Student: The target is the C-terminal domain of rat glutathione S-transferase alpha-4: DLKERVRIDMYADGTQDLMMMIIGAPFKAPQEKEESLALAVKRAKNRYFPVFEKILKDHGEAFLVGNQLSWADIQLLEAILMVEEVSAPVLSDFPLLQAFKTRISNIPTIKKFLQPGSQRKPPP

The starting binder is a nanobody: QLQLVESGGGLVQAGGSLRLSCTASGSGYNMGWFRQGPGKEREFVAYIFLFGGTTYYADSVKGRFTISRDNAKNTLYLQMNSLKSEDTAVYYCAATKPFTTKPDVWGKGTRVTVSS

Backbone model:
Amino acid sequence: DLKERVRIDMYADGTQDLMMMIIGAPFKAPQEKEESLALAVKRAKNRYFPVFEKILKDHGEAFLVGNQLSWADIQLLEAILMVEEVSAPVLSDFPLLQAFKTRISNIPTIKKFLQPGSQRKPPP
Amino acid sequence: QLQLVESGGGLVQAGGSLRLSCTASGSGYNMGWFRQGPGKEREFVAYIFLFGGTTYYADSVKGRFTISRDNAKNTLYLQMNSLKSEDTAVYYCAATKPFTTKPDVWGKGTRVTVSS
Repeated sequence: DLKERVRIDMYADGTQDLMMMIIGAPFKAPQEKEESLALAVKRAKNRYFPVFEKILKDHGEAFLVGNQLSWADIQLLEAILMVEEVSAPVLSDFPLLQAFKTRISNIPTIKKFLQPGSQRKPPP
Repeated sequence: QLQLVESGGGLVQAGGSLRLSCTASGSGYNMGWFRQGPGKEREFVAYIFLFGGTTYYADSVKGRFTISRDNAKNTLYLQMNSLKSEDTAVYYCAATKPFTTKPDVWGKGTRVTVSS
């Protein structure tokens, strides 16, 4: 559905700045790294998560768009989990996002990518 | 066990183009390009998410660089156009488990030198 596709793209784009701040931060100078991560957490809590909490409340369904999983849900889940990796107590004021996180994380195809045991190696 | 092998680096004149490739030995990862210039910290360049294929770019390369992937070949690409001397760096391919922030695996890098 074209209208749903446009809405899905809008929600996914809404997290772009947040994700870029988090992706880039580990590679900045130490003070810039801390400032960038602090700003990302602040924007998530004060700007992005309140908007998505309201969207979930107003929509009243399990997913951001329609009644089935879309890219918007996956992008929001990634943004949430990336922010939580930086600051664990980030969803305390967002009960619908907490429920959303649990719900989407338990979808079988997504759940397998969340399982522990990944191996990480530093560059040579 | 995942291995990443970059290729396509080289010497190029300012204003020119290069295409980098990164062949992965497996799938199921978000993928990105990072670079480290002389005397600088490694920095983010471009990123492509496994789910949805959404792409992100550092401000310094927006409009000039394009990241893409061929999932059938497990290959990540970085098309670099309108190259500047500031783009001189070793470029690294990185793979990250979905929903996490830190790369799990890095390639050994491919050098790009942009001359005036």

Where do they meet?

Tutor: On a mostly helical surface. Numbering each chain sequentially, without an antibody scheme, binder Phe99 sits among target Ile74, Leu77, Leu81, Ile110, Phe113 and Leu114. Binder Tyr47, Phe49 and Tyr56 cover the target helix bearing Gln16, Met19, Met20 and Ile23. The structures here are modeled, so every binding effect is a prediction rather than a measurement. Each candidate is compared with the template, the best design so far.

Student: How does predicted affinity change with Thr100Ser?

Tutor: It falls. Thr100 only grazes the target, whereas serine hydrogen-bonds to target Glu85, so the contacts don't explain the loss.

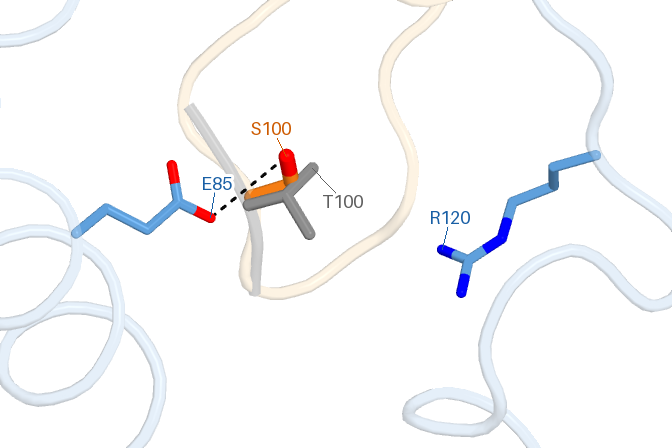
Thr100Ser, with the old side chain gray, the new one orange, and target Glu85 and Arg120 blue. Each close-up shows one of several predicted models, with close polar atoms joined by dashes; only those that persist from model to model count as bonds in the text.

Student: Would Asn30Tyr/Phe51Gly make a stronger or weaker binder?

Tutor: Much weaker, by prediction. Asn30 hydrogen-bonds to target Glu78, and Phe51 rests against target Trp71, Ile74 and Phe113. With both replaced, the binder cannot be placed reliably, and neither mutation can be singled out.

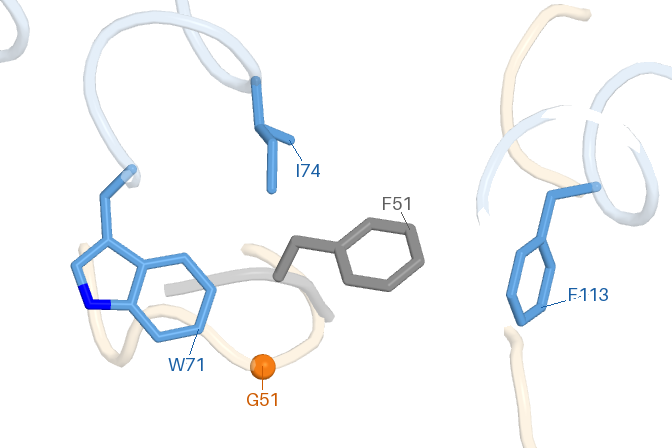
Phe51Gly overlaid on the template's pose, with target Trp71, Ile74 and Phe113.

Student: Say we introduce Gly52Asn. Gain, loss or no real change?

Tutor: A predicted loss. Glycine skims target Trp71, while asparagine hydrogen-bonds to target Gln75. However, the binder shifts and its Tyr56 leaves target Met19, which may outweigh the new bond.

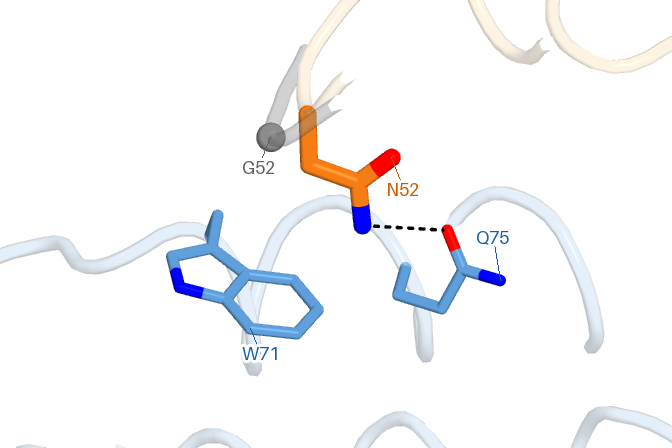
Gly52Asn beside target Trp71 and Gln75.

Student: Might Leu50Ile bind more poorly?

Tutor: Yes, poorer binding is expected. Leucine leans on target Phe113, but isoleucine finds no lasting contact, perhaps because it branches closer to the backbone.

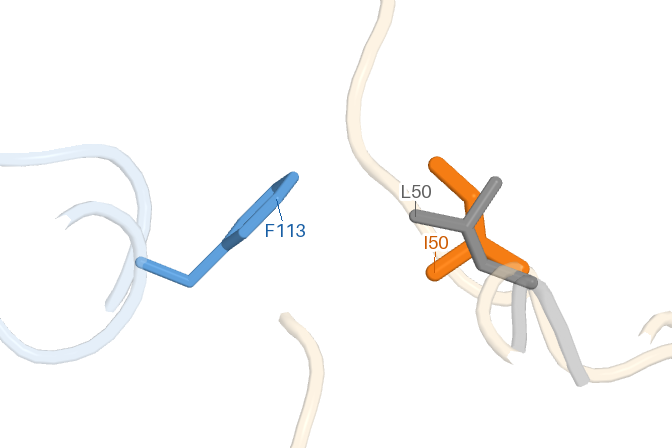
Leu50Ile with target Phe113.

Student: Would Phe99Leu/Thr101Phe be a step backward?

Tutor: Yes, predicted binding worsens sharply. Phe99 fills the hydrophobic pocket around target Leu81, while Thr101 touches target Ile22 and Met82 and hydrogen-bonds to Glu85. The candidate has no dependable bound arrangement, and either mutation could be responsible.

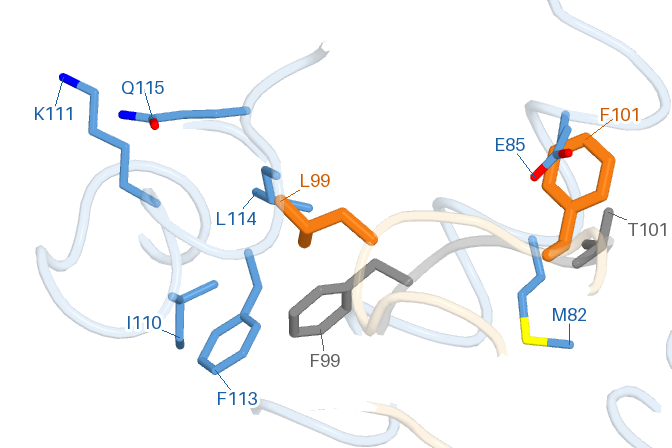
Phe99Leu/Thr101Phe overlaid on the template's pose, near target Met82, Glu85, Ile110, Phe113 and Leu114.

Student: Is Phe51Val/Thr101Ser predicted to be the better binder?

Tutor: Yes, and it becomes the template. Valine keeps target Trp71 and Ile74, trades Phe113 for Gln75, and bonds through its backbone to Gln16. Serine preserves the hydrogen bonds to target Glu85 and touches Ile23 instead of Ile22. The binder shifts, bringing its Tyr47 onto target Met20 and its Phe49 and Thr54 to target Gln16, though some other contacts go. Smaller side chains may let it settle better, but their contributions can't be separated.

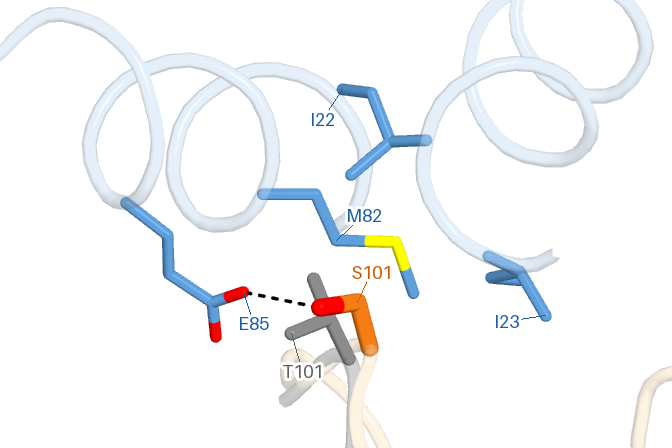
Thr101Ser among target Ile22, Ile23, Met82 and Glu85.

Student: What happens to predicted affinity with Tyr56Arg/Pro98Leu?

Tutor: It rises, making this the template. Tyr56 hydrogen-bonds to target Asp17; arginine forms a salt bridge there, bonds to the backbone of target Asp13 and stays against Met20. Leu98 reaches target Phe113, where proline made little contact with anything. Both charge pairing and added hydrophobic contact could help.

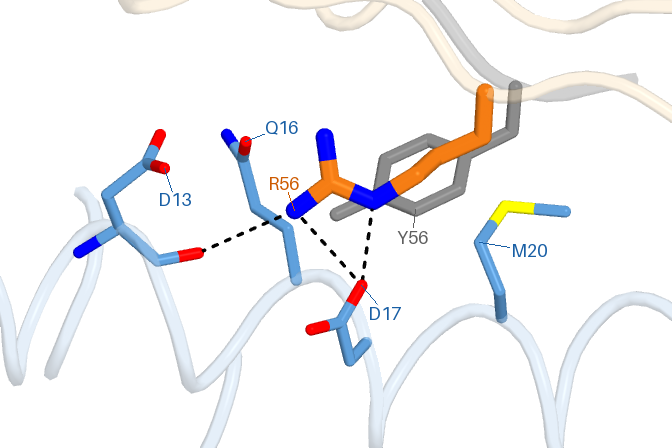
Tyr56Arg with target Asp13, Gln16, Asp17 and Met20.

Student: Stronger or weaker with Ser27Glu/Phe49Ser?

Tutor: Far weaker in the predictions, with no trustworthy placement. Binder Ser27 only brushes target Arg120, whereas Phe49 covers target Gln16, Met19, Met20 and Ile23. Losing the ring is the likelier cause, though the pair doesn't isolate it.

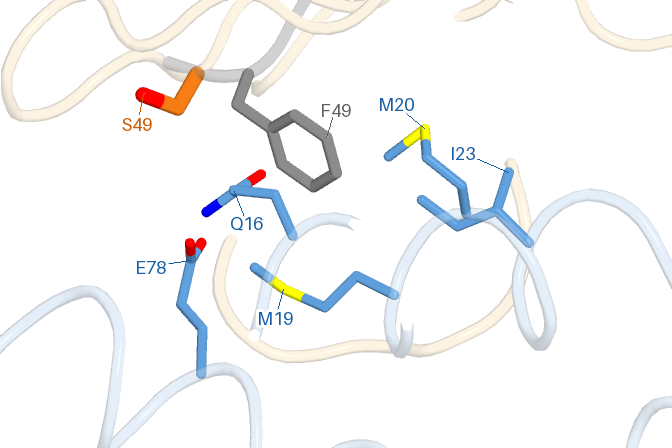
Phe49Ser with target Gln16, Met19, Met20, Ile23 and Glu78.

Student: Suppose we make Thr54Gln/Arg56Trp. Gain, loss or neither?

Tutor: A computed loss. Gln54 keeps threonine's hydrogen bond to target Gln16 and adds one to Asp13. Trp56 lies against target Gln16, Asp17 and Met20 but cannot form arginine's salt bridge, which may matter more. Binder Phe99 also loses target Phe113.

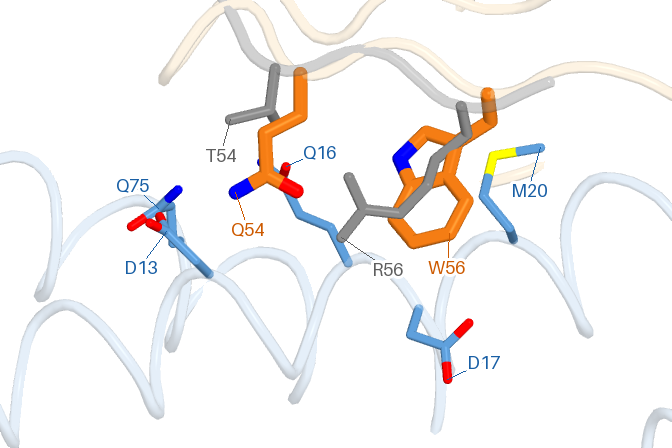
Thr54Gln/Arg56Trp near target Asp13, Gln16, Asp17 and Met20.

Student: Should we expect poorer binding from Val51Gly?

Tutor: Yes, much poorer binding is expected. Valine nestles against target Trp71 and Ile74, while glycine hardly reaches the surface, and the binder moves. That patch seems to need a hydrophobic side chain.

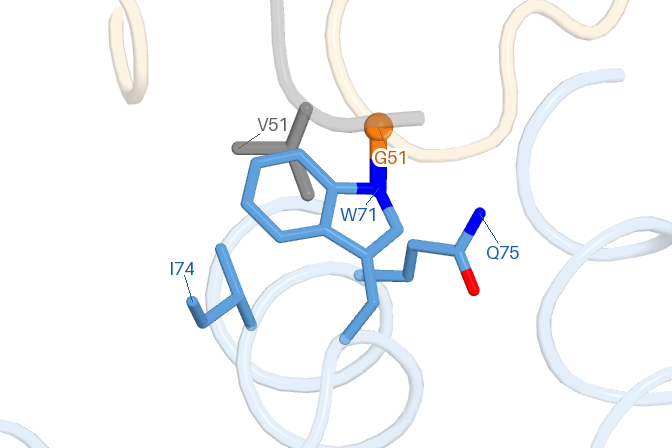
Val51Gly beside target Trp71, Ile74 and Gln75.

Student: Would Leu98His/Ser101Leu set the binder back?

Tutor: Yes, modeled binding worsens greatly. Position 98 leaves target Phe113 to hydrogen-bond with Glu85, while Leu101 loses serine's bonds to that glutamate and keeps only target Ile23. The binder shifts, and its Asn30 releases target Glu78. Leucine probably suits the carboxylate poorly, though histidine may contribute.

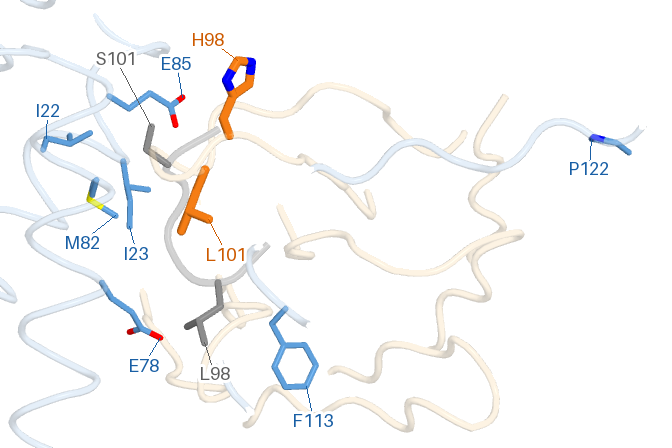
Leu98His/Ser101Leu with target Ile23, Glu78, Met82, Glu85 and Phe113.

Student: Is Arg56Met/Leu98Val predicted to beat the template?

Tutor: No, it is predicted far worse. Valine still meets target Phe113. Methionine touches target Gln16 and Met20 but gives up the polar links to Asp13 and Asp17, and the binder shifts. This again suggests that arginine's charge matters, without isolating it.

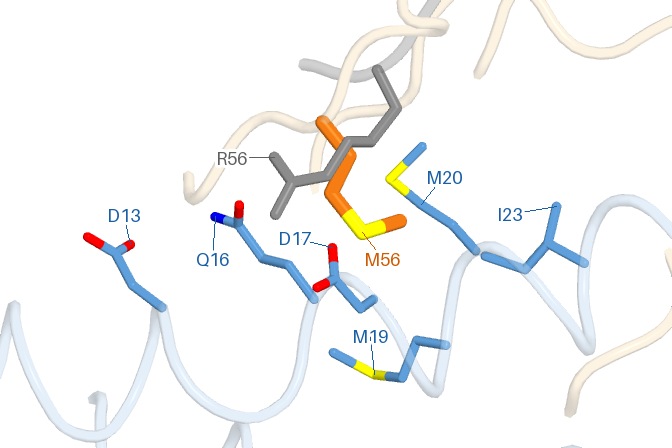
Arg56Met near target Asp13, Gln16, Asp17 and Met20.

Student: Describe the change in predicted affinity from Phe49Arg.

Tutor: It falls steeply. Arginine gains a salt bridge to target Glu78 and hydrogen bonds to Thr15 and the backbones of Ala12 and Gln75, but abandons Met20 and Ile23. Burying a charge is costly, and these bonds apparently cannot replace the ring's hydrophobic fit.

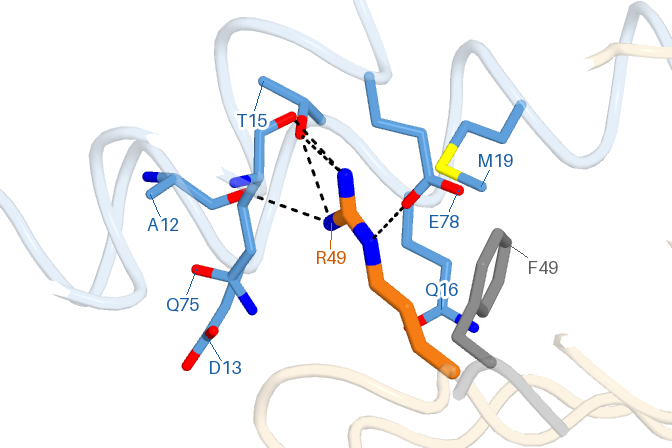
Phe49Arg among target Ala12, Thr15, Gln16, Met19, Gln75 and Glu78.

Student: Would you call Gly52Arg/Leu98Trp stronger or weaker?

Tutor: Neither; predicted binding is comparable, so the template stays. Arg52 adds packing with target Trp71 and a hydrogen bond to Gln75. Trp98 exchanges target Phe113 for Ile74, Leu77, Glu78 and Leu114. Meanwhile binder Phe99 loses target Ile74 and Leu77, so the rings may be competing for one pocket.

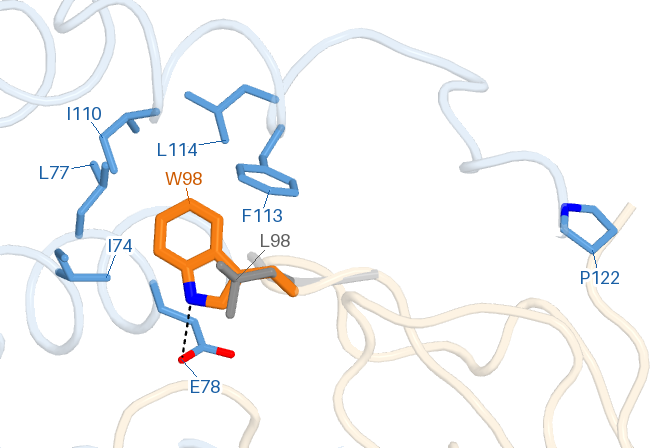
Leu98Trp with target Ile74, Leu77, Glu78, Phe113 and Leu114.

Student: Say we engineer in Thr54Gly. Gain, loss or no real change?

Tutor: A predicted gain, and it becomes the template. Threonine's hydrogen bond to target Gln16 disappears, and binder Arg56 now lies against that glutamine, although binder Arg42 loses target Phe27. Removing the side chain may give Arg56 room.

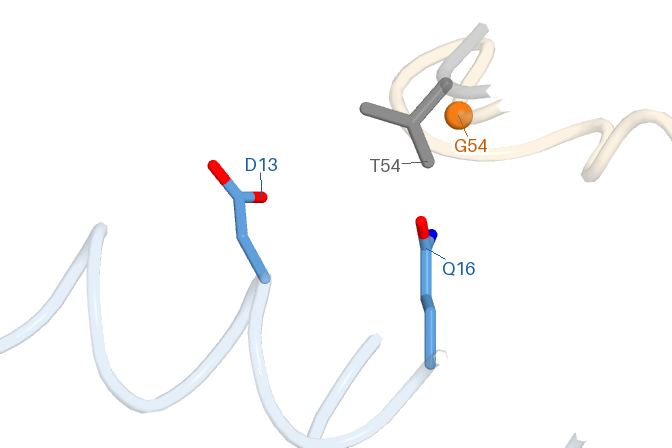
Thr54Gly beside target Asp13 and Gln16.

Student: Might Tyr29Asp bind more poorly?

Tutor: No, similar binding is expected, and the template is unchanged. Tyrosine just skims target Gln119; with aspartate, both it and binder Asp104 form salt bridges to target Arg120. Water may compete with ion pairs on this loop, limiting their value.

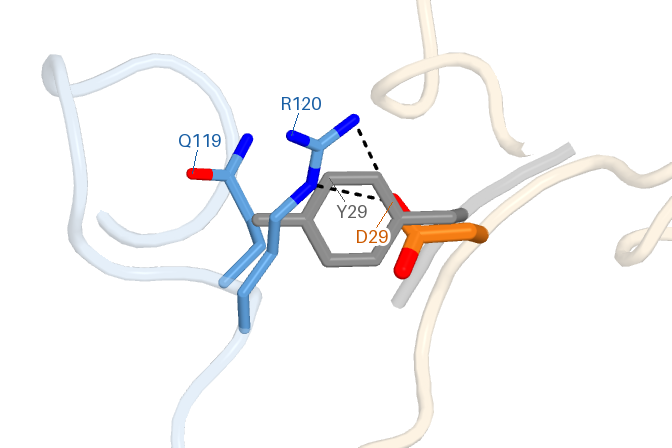
Tyr29Asp with target Gln119 and Arg120.

Student: Would Phe99Leu alone be a step backward?

Tutor: Yes, a large one by prediction. Leucine still touches target Glu78, Leu81 and Leu114, but loses Ile74, Leu77, Ile110 and Phe113, along with the backbone hydrogen bond to Glu78. It appears too small for the pocket.

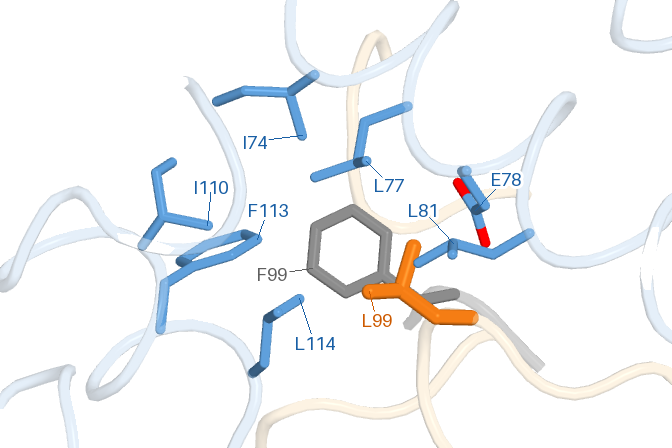
Phe99Leu among target Ile74, Leu77, Glu78, Leu81, Ile110, Phe113 and Leu114.

Student: Is Phe49Ile predicted to be the better binder?

Tutor: No, it is predicted much worse. Isoleucine keeps only target Met20, losing Gln16, Met19 and Ile23. Hydrophobicity alone seems insufficient; the broad ring probably matters for spanning this helix.

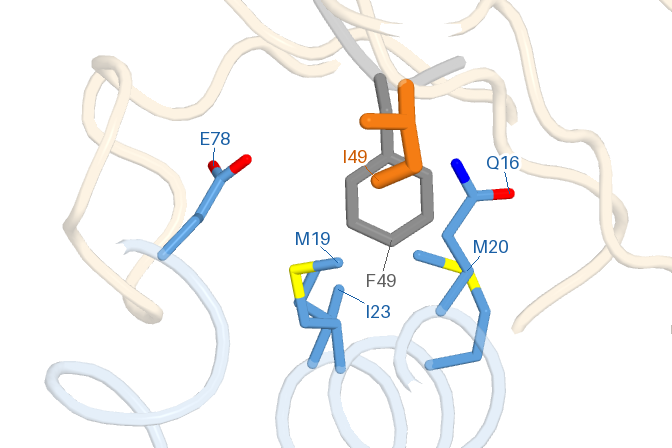
Phe49Ile with target Gln16, Met19, Met20, Ile23 and Glu78.

Student: Which design comes out best overall?

Tutor: The one carrying Phe51Val/Thr54Gly/Tyr56Arg/Pro98Leu/Thr101Ser, which has a confidently modeled interface and is predicted to bind far better than the start: QLQLVESGGGLVQAGGSLRLSCTASGSGYNMGWFRQGPGKEREFVAYIFLVGGGTRYADSVKGRFTISRDNAKNTLYLQMNSLKSEDTAVYYCAATKLFTSKPDVWGKGTRVTVSS

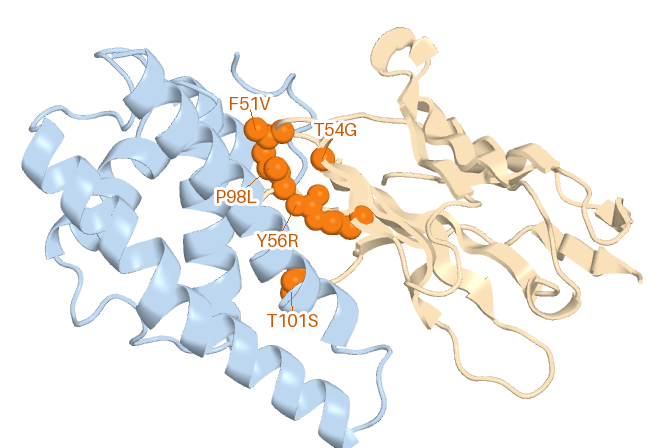
The final complex, with the target pale blue, the binder pale orange and side chains that differ from the start as orange spheres.

Student: So what does this target want from a binder?

Tutor: The predictions favor two aromatic anchors: binder Phe99 in the hydrophobic pocket and Phe49 across the helix bearing target Met19 and Met20. They also favor a compact hydrophobic residue at binder position 51, against target Trp71 and Ile74, with leucine at 50, threonine at 100 and glycine at 54. Binder Arg56 facing target Asp17 and a small hydroxyl side chain at 101 facing target Glu85 look valuable too, though they, like binder Leu98, are supported only by paired mutations.

The predictions argue against shrinking either anchor, putting a charge at 49, stripping the side chain from 51, neutralizing 56 or placing a bulky hydrophobic residue at 101. Extra hydrogen bonds and salt bridges do not reliably raise predicted affinity, especially when they cost hydrophobic packing.